# Mutating a minibinder against an Imm10 family immunity protein

The starting design is an 83-residue minibinder directed at an Imm10 family immunity protein from Porphyromonas, or possibly one domain of it. All structures and binding outcomes here come from computation, and none has been measured.

Target sequence: MKIKFTANKIAYESNVGENYNMIGFSDNGDDPNQYVIIQKAIAFDPQDIELGMDSYYFEYIDQSNSGYDICRNASANKNGILFELKENAIEGIESIEIVIENSYTIENWEEFKTIFDEIFSDI

Starting binder sequence: MIREFLENYAKVLGAEIISAEIEDLPPDSPYSQEALLTVNKDGEEREFIVYLLKNVQFEAYEDGELVLETQTMKKLRIFKKNQ

Computed backbone of the complex, before any changes:
Amino acid sequence: MKIKFTANKIAYESNVGENYNMIGFSDNGDDPNQYVIIQKAIAFDPQDIELGMDSYYFEYIDQSNSGYDICRNASANKNGILFELKENAIEGIESIEIVIENSYTIENWEEFKTIFDEIFSDI
Amino acid sequence: MIREFLENYAKVLGAEIISAEIEDLPPDSPYSQEALLTVNKDGEEREFIVYLLKNVQFEAYEDGELVLETQTMKKLRIFKKNQ
């Protein structure tokens, strides 16, 4: 199945002090019905590396639709975002396309894209 | 996600999985899933209760004692719905 939703809230943050890069997309502000959240540690600790948690974490609407390193491709432009998932990464889901609502503008596109590219740098 | 964690944890322990029984937990719990993990390490059976938390941490208990807690995903909940 190919998922598509329109986002009207996009969050992005690089926090060195708390050791994460993060992006999030919501169809309904801070109270989403559909969302994607991706988070990646800036520096991985050895335990998480041994446990296979040495990549970005990706979640679509709940933890049953989540995992580490589950995208085979991720792309973003000012009109939308496309996540193509690895085979069987999420049962029944092949891709997630996020259309940016016409009236919504990412305030700092360069910062967003830098964070996005860093999160998906190992693809 | 919890099954891949259990497989990796068994490797870290240097053990073979005998069984892994995974259960989804109620929506109002701070835990999303619970697993009873039984492994064989050099002829010794060991049992763990492993939790996946809503904040995407894993906790493992042996004999009621916390023996592992993952540290990477501390800031995940930026939207409050769909918990």

The binder's first helix lays Phe5, Asn8, Tyr9 and Val12 against target Glu50, Leu51 and Met53. Its second and third strands hydrogen-bond to target Gln63. A long C-terminal loop runs across the target's strands, where binder Phe79 nestles among Phe25, Pro32, Tyr35, Ile37 and their neighbours. Each variant is made from, and compared with, the best design so far, called the current lead.

## Gln71Asn

Binder Gln71, early in the long loop, only grazes target Asp45 and Asp48. Per the model, Gln71Asn probably enhances recognition of the target, and the variant becomes the current lead. Asn71 hydrogen-bonds to Asp45, although binder Glu69 loses a backbone hydrogen bond to target Gln47. The shorter side chain seems to place its amide better for the carboxylate.

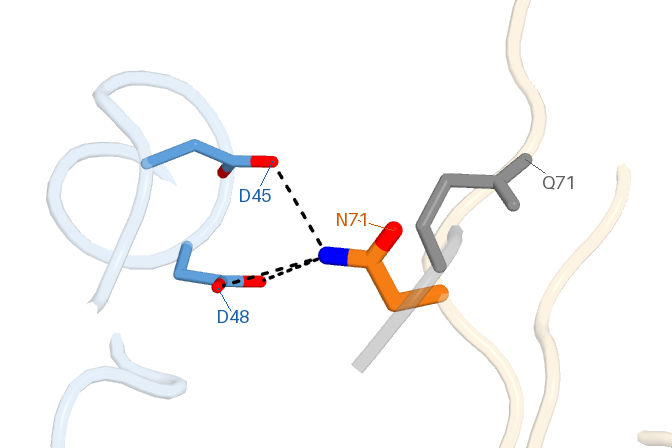
Gln71Asn beside target Asp45 and Asp48, with the old side chain gray, the new one orange and target residues blue. Only one of the repeated predictions is pictured each time, with dashes for its possible hydrogen bonds; the text goes by what most predictions agree on, which may be fewer bonds.

## Asn8Trp

In the first helix, binder Asn8 rests on target Leu51 and hydrogen-bonds to its backbone. The binder is altered by Asn8Trp, and its predicted grip is greatly loosened. The model finds no reliable placement for the variant. A bulky indole probably cannot fit where the small amide makes its bond.

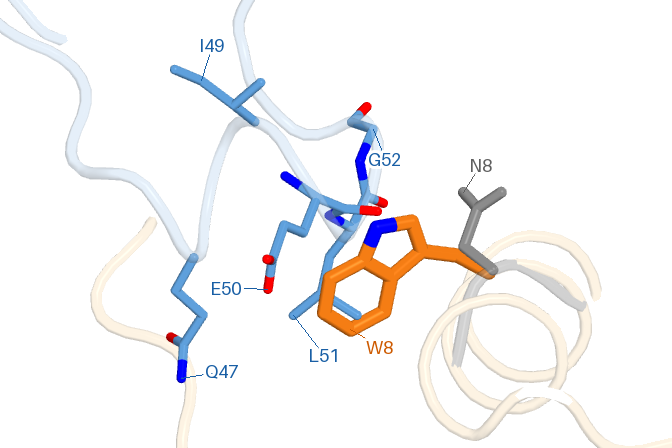
Asn8Trp laid onto the earlier design's pose, near target Glu50, Leu51 and Gly52.

## Glu69Asp

Binder Glu69, on the fifth strand, has only marginal contact with target Gln47. If Glu69Asp is engineered into this binder, the target is expected to find it a far looser partner. No dependable complex emerges. So faint a contact does not explain the loss, though aspartate's poor suitability for strands may contribute.

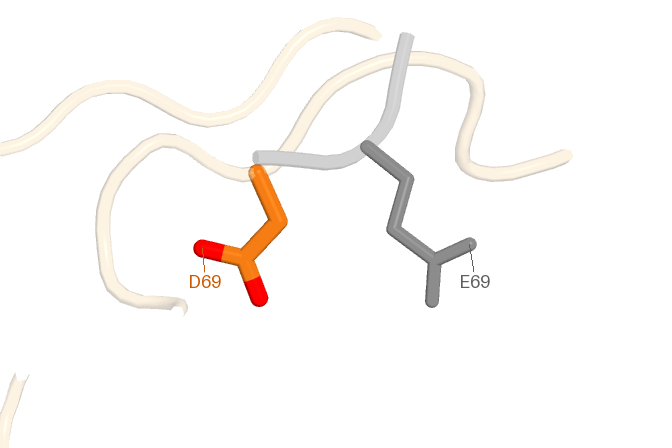
Glu69Asp, with no target residue near enough to be drawn.

## Met73Arg

Binder Met73, in the long loop, lies against target Gln39, Tyr57 and Tyr68. Per the model, Met73Arg probably impairs recognition severely. Arg73 leaves those partners to form a salt bridge with target Asp48 and a hydrogen bond to the backbone of target Met53. These polar bonds apparently fail to repay the lost packing and the cost of removing water from a charge.

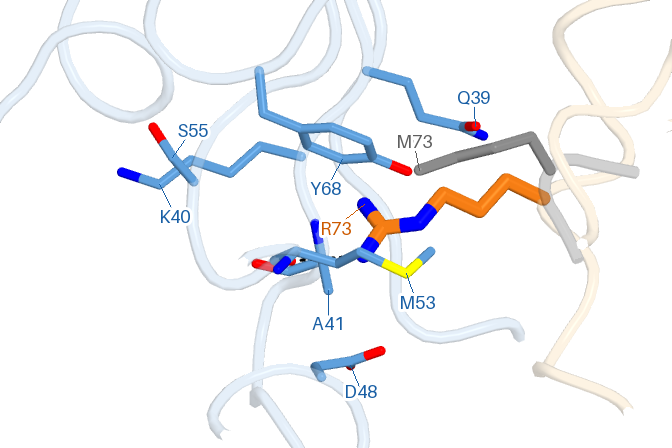
Met73Arg among target Gln39, Asp48, Met53 and Tyr68.

## Asn8Arg

The mutation Asn8Arg replaces the binder amide that bonds to the backbone of target Leu51. The computed grip is much weakened. Arg8 touches target Leu51 and Gly52 but makes no such bond, and the return of the backbone bond from binder Glu69 to target Gln47 does not compensate. Together with the tryptophan result, this suggests that the site needs a compact hydrogen-bonding group.

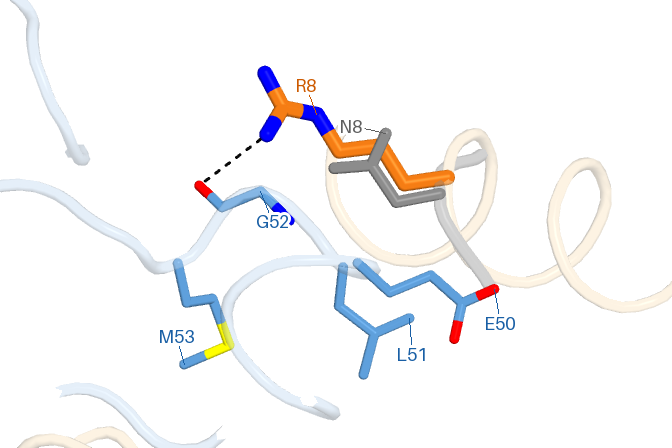
Asn8Arg beside target Glu50, Leu51, Gly52 and Met53.

## Lys75Val

Binder Lys75, in the long loop, leans on target Tyr20. With Lys75Val, the target is predicted to find the binder a much looser partner. The variant cannot be positioned with confidence. Valine lacks both the reach and the charge of lysine, and its branching may also constrain the loop.

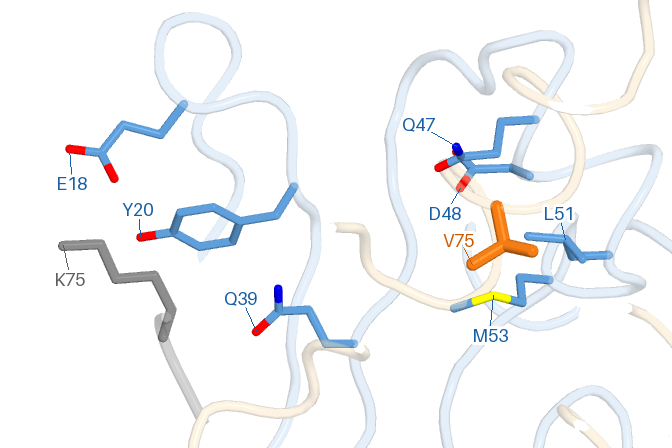
Lys75Val laid onto the earlier design's pose, with target residues including Glu18, Tyr20 and Gln39.

## Glu69Gln

Binder Glu69 still only brushes target Gln47. Per the model, Glu69Gln probably leaves recognition intact, and the current lead is retained. Gln69 makes the same faint contact. Since glutamine keeps the length and aspartate keeps the charge, length appears to matter more here.

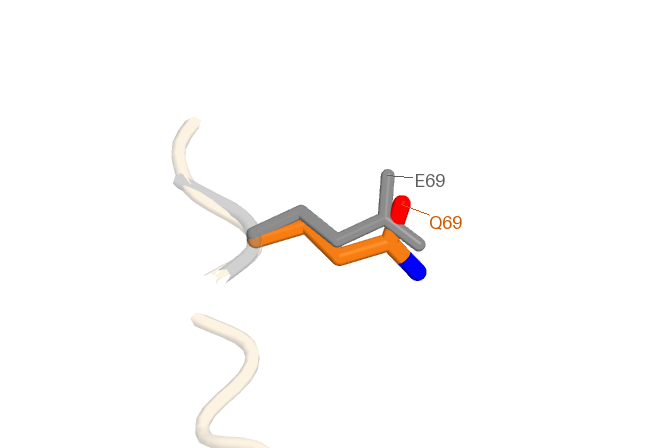
Glu69Gln, with no target residue within drawing range.

## Leu76Arg

In the current lead, binder loop residue Leu76 sits against target Ile37 and Tyr57. The binder is altered by Leu76Arg. Its modelled grip is thereby tightened, and this variant becomes the current lead.

Arg76 forms a salt bridge with target Glu18, lies along Tyr20 and Gln39, and bonds to Gln39 through its own backbone. Elsewhere, binder Glu69 regains its backbone bond to target Gln47, while binder Thr72 meets target Phe44 and Asp48. Arginine probably suits this site because its hydrocarbon stem can pack while its tip reaches an acid.

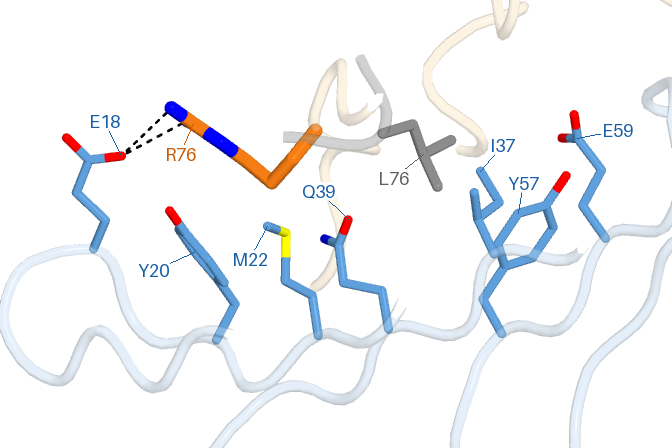
Leu76Arg among target Glu18, Tyr20, Ile37, Gln39 and Tyr57.

## Met73Pro

Binder Met73 now touches target Gln39, Lys40, Tyr57 and Tyr68. If Met73Pro is engineered into this binder, the target is expected to find it a tighter partner. The mutation is carried forward with Gln71Asn and Leu76Arg.

Pro73 settles against target Tyr20 and Ala41. Binder Thr72 leaves target Phe44, packs against Met53 and hydrogen-bonds to Tyr68. Proline may hold the loop in a favorable shape while keeping the nonpolar character that arginine gave up.

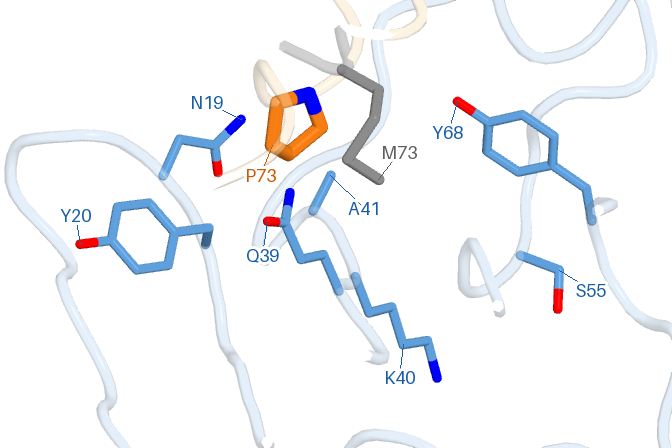
Met73Pro among target Tyr20, Gln39, Lys40, Ala41 and Tyr68.

## Thr70Arg

Binder Thr70, at the start of the long loop, rests on target Met53. Per the model, Thr70Arg probably does great harm to recognition. The binding mode becomes uncertain. A long, charged side chain is likely a poor match for a snug position against methionine.

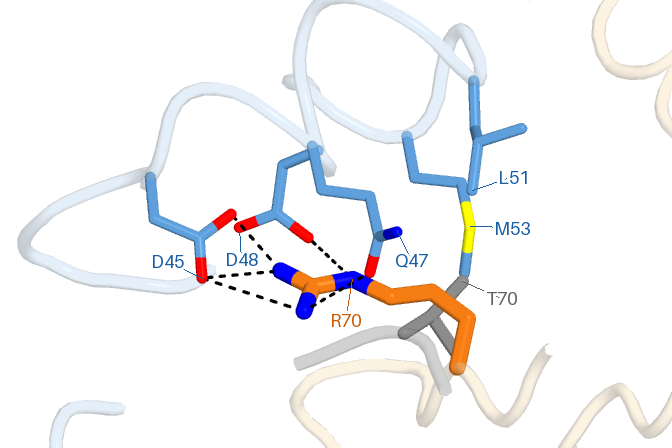
Thr70Arg near target Gln47, Asp48, Leu51 and Met53.

## Ile78Lys

Farther along the loop, binder Ile78 covers target Met22 and Ile37. After Ile78Lys, the predicted grip is drastically loosened. The model settles on no convincing complex, plausibly because a charge now faces a hydrophobic patch.

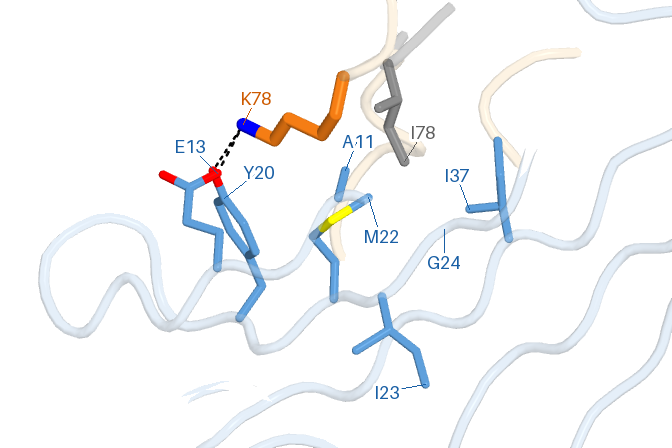
Ile78Lys over target Ala11, Met22, Gly24 and Ile37.

## Met1Ile

The binder's N-terminal Met1 contacts target Tyr57, Gly67 and Tyr68. With Met1Ile, the target is expected to find the binder a looser partner. Ile1 keeps all three contacts, but binder Asn71 and Thr72 lose some with target Asp45, Asp48 and Tyr68, even as the binder's tail gains others. The branched side chain may shift the neighbouring loop, though the local contacts leave the cause unclear.

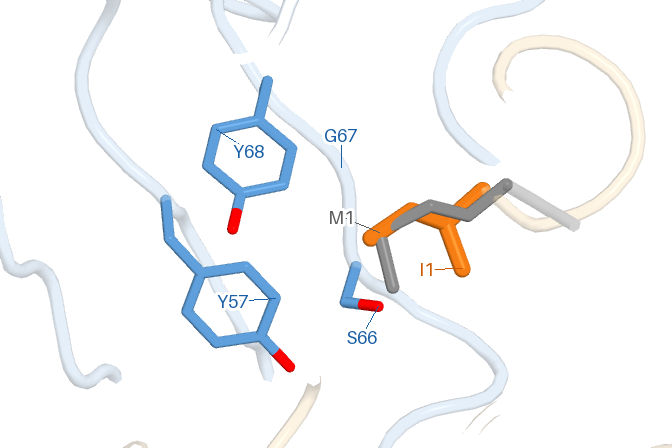
Met1Ile beside target Tyr57, Ser66, Gly67 and Tyr68.

## Val12Gln

Binder Val12, in the first helix, lies against target Glu50. Per the model, Val12Gln probably impairs recognition. Gln12 keeps that contact and adds a hydrogen bond to Glu50, while binder Asn82 loses one to target Asp31. The new bond may gain little because it must compete with water.

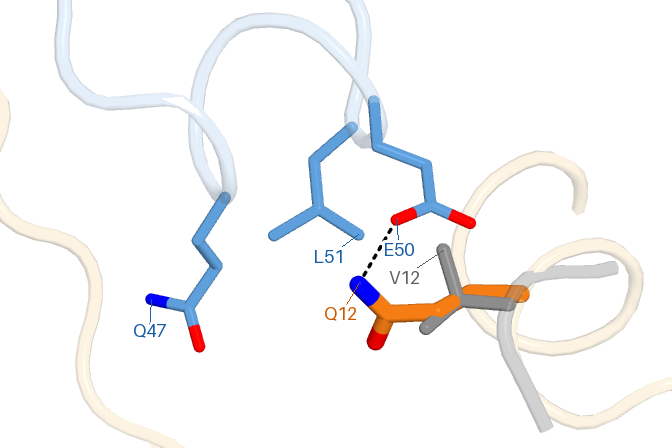
Val12Gln beside target Gln47, Glu50 and Leu51.

## Lys75Asn

In the current lead, binder Lys75 lies on target Ile37 and forms a salt bridge with Glu59. The binder is altered by Lys75Asn, and its computed grip is sharply loosened. No trustworthy arrangement is found. Like valine, asparagine is short and neutral, which suggests that this position needs length, positive charge or both.

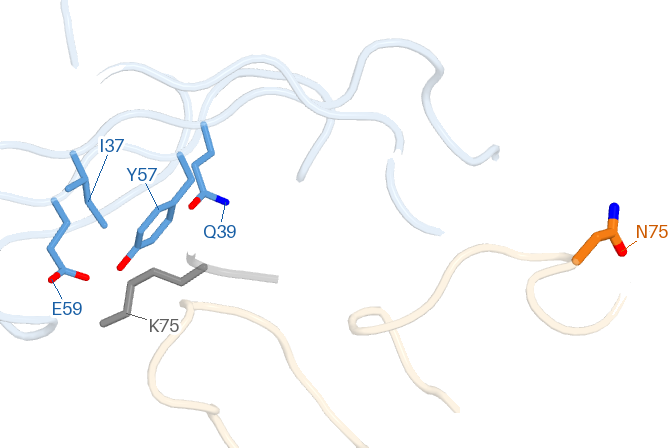
Lys75Asn laid onto the earlier design's pose, near target Ile37, Gln39, Tyr57 and Glu59.

## Thr70Trp

Binder Thr70 has a single partner, target Met53. If Thr70Trp is introduced, the target is predicted to find the binder a far looser partner. Trp70 touches target Gln47, Leu51, Met53 and Tyr68 and hydrogen-bonds to Asp48. However, binder Leu68 and Glu69 lose their hold on the target's helix. The indole seems to pry the fifth strand away, so excess size could explain both results at this position.

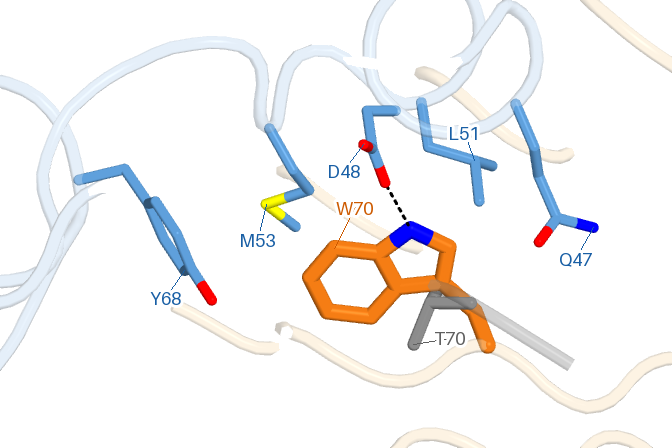
Thr70Trp among target Gln47, Asp48, Leu51, Met53 and Tyr68.

## Leu52Met

Binder Leu52, on the third strand, rests against target Gln63. Per the model, Leu52Met probably impairs recognition greatly. Met52 finds no stable partner, binder Ser32 loses its bond to Gln63, and binder Met1 leaves target Tyr57 and Tyr68. A new bond from binder Gln57 to target Tyr68 does not offset this. Leucine's branched shape may help seat this edge of the binder.

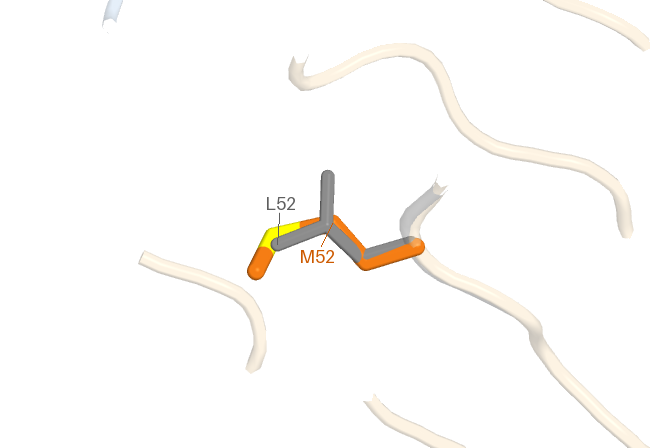
Leu52Met with the old binder laid onto the new pose, and no target residue close enough to be drawn.

## Gln71Asn + Met73Pro + Leu76Arg

The best design overall combines these three loop mutations. It is predicted to bind far better than the starting design, with a confidently modelled interface.

Final binder sequence: MIREFLENYAKVLGAEIISAEIEDLPPDSPYSQEALLTVNKDGEEREFIVYLLKNVQFEAYEDGELVLETNTPKKRRIFKKNQ

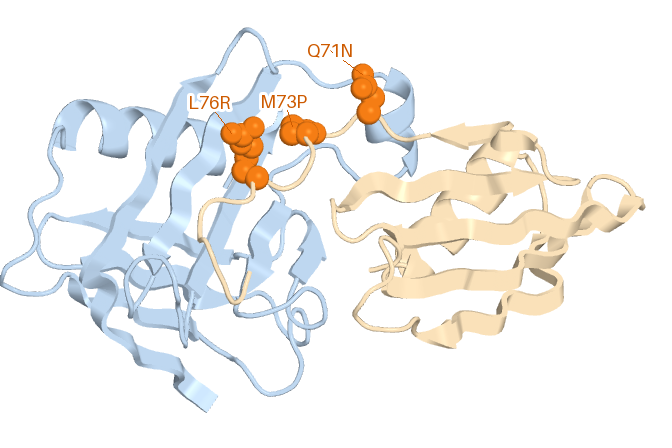
The whole final complex, with the target pale blue, the binder pale orange and the side chains that differ from the start as orange spheres.

## What the target wants

The predictions favor a binder loop that follows the target's strands closely. It carries a small amide at position 71 near target Asp45 and Asp48, proline at 73 against Tyr20 and Ala41, and long cations at 75 and 76 reaching Glu59 and Glu18. Hydrophobic binder Ile78 covers target Met22 and Ile37. Binder Phe79 makes extensive contacts beside it, though no variant tests its role.

Around target Glu50, Leu51 and Met53, the model prefers compact binder residues: Asn8 for its bond to the target backbone, with Val12 and Thr70 for close packing. It also favors keeping binder Met1 by the target's tyrosines, Leu52 by target Gln63, and a side chain of glutamate's length at 69.

The changes to avoid are bulk at binder positions 8 and 70, positive charge at 73 and 78, and shortening at 69 and 75. An added hydrogen bond or salt bridge does not by itself improve predicted binding, especially when neighbouring contacts are lost.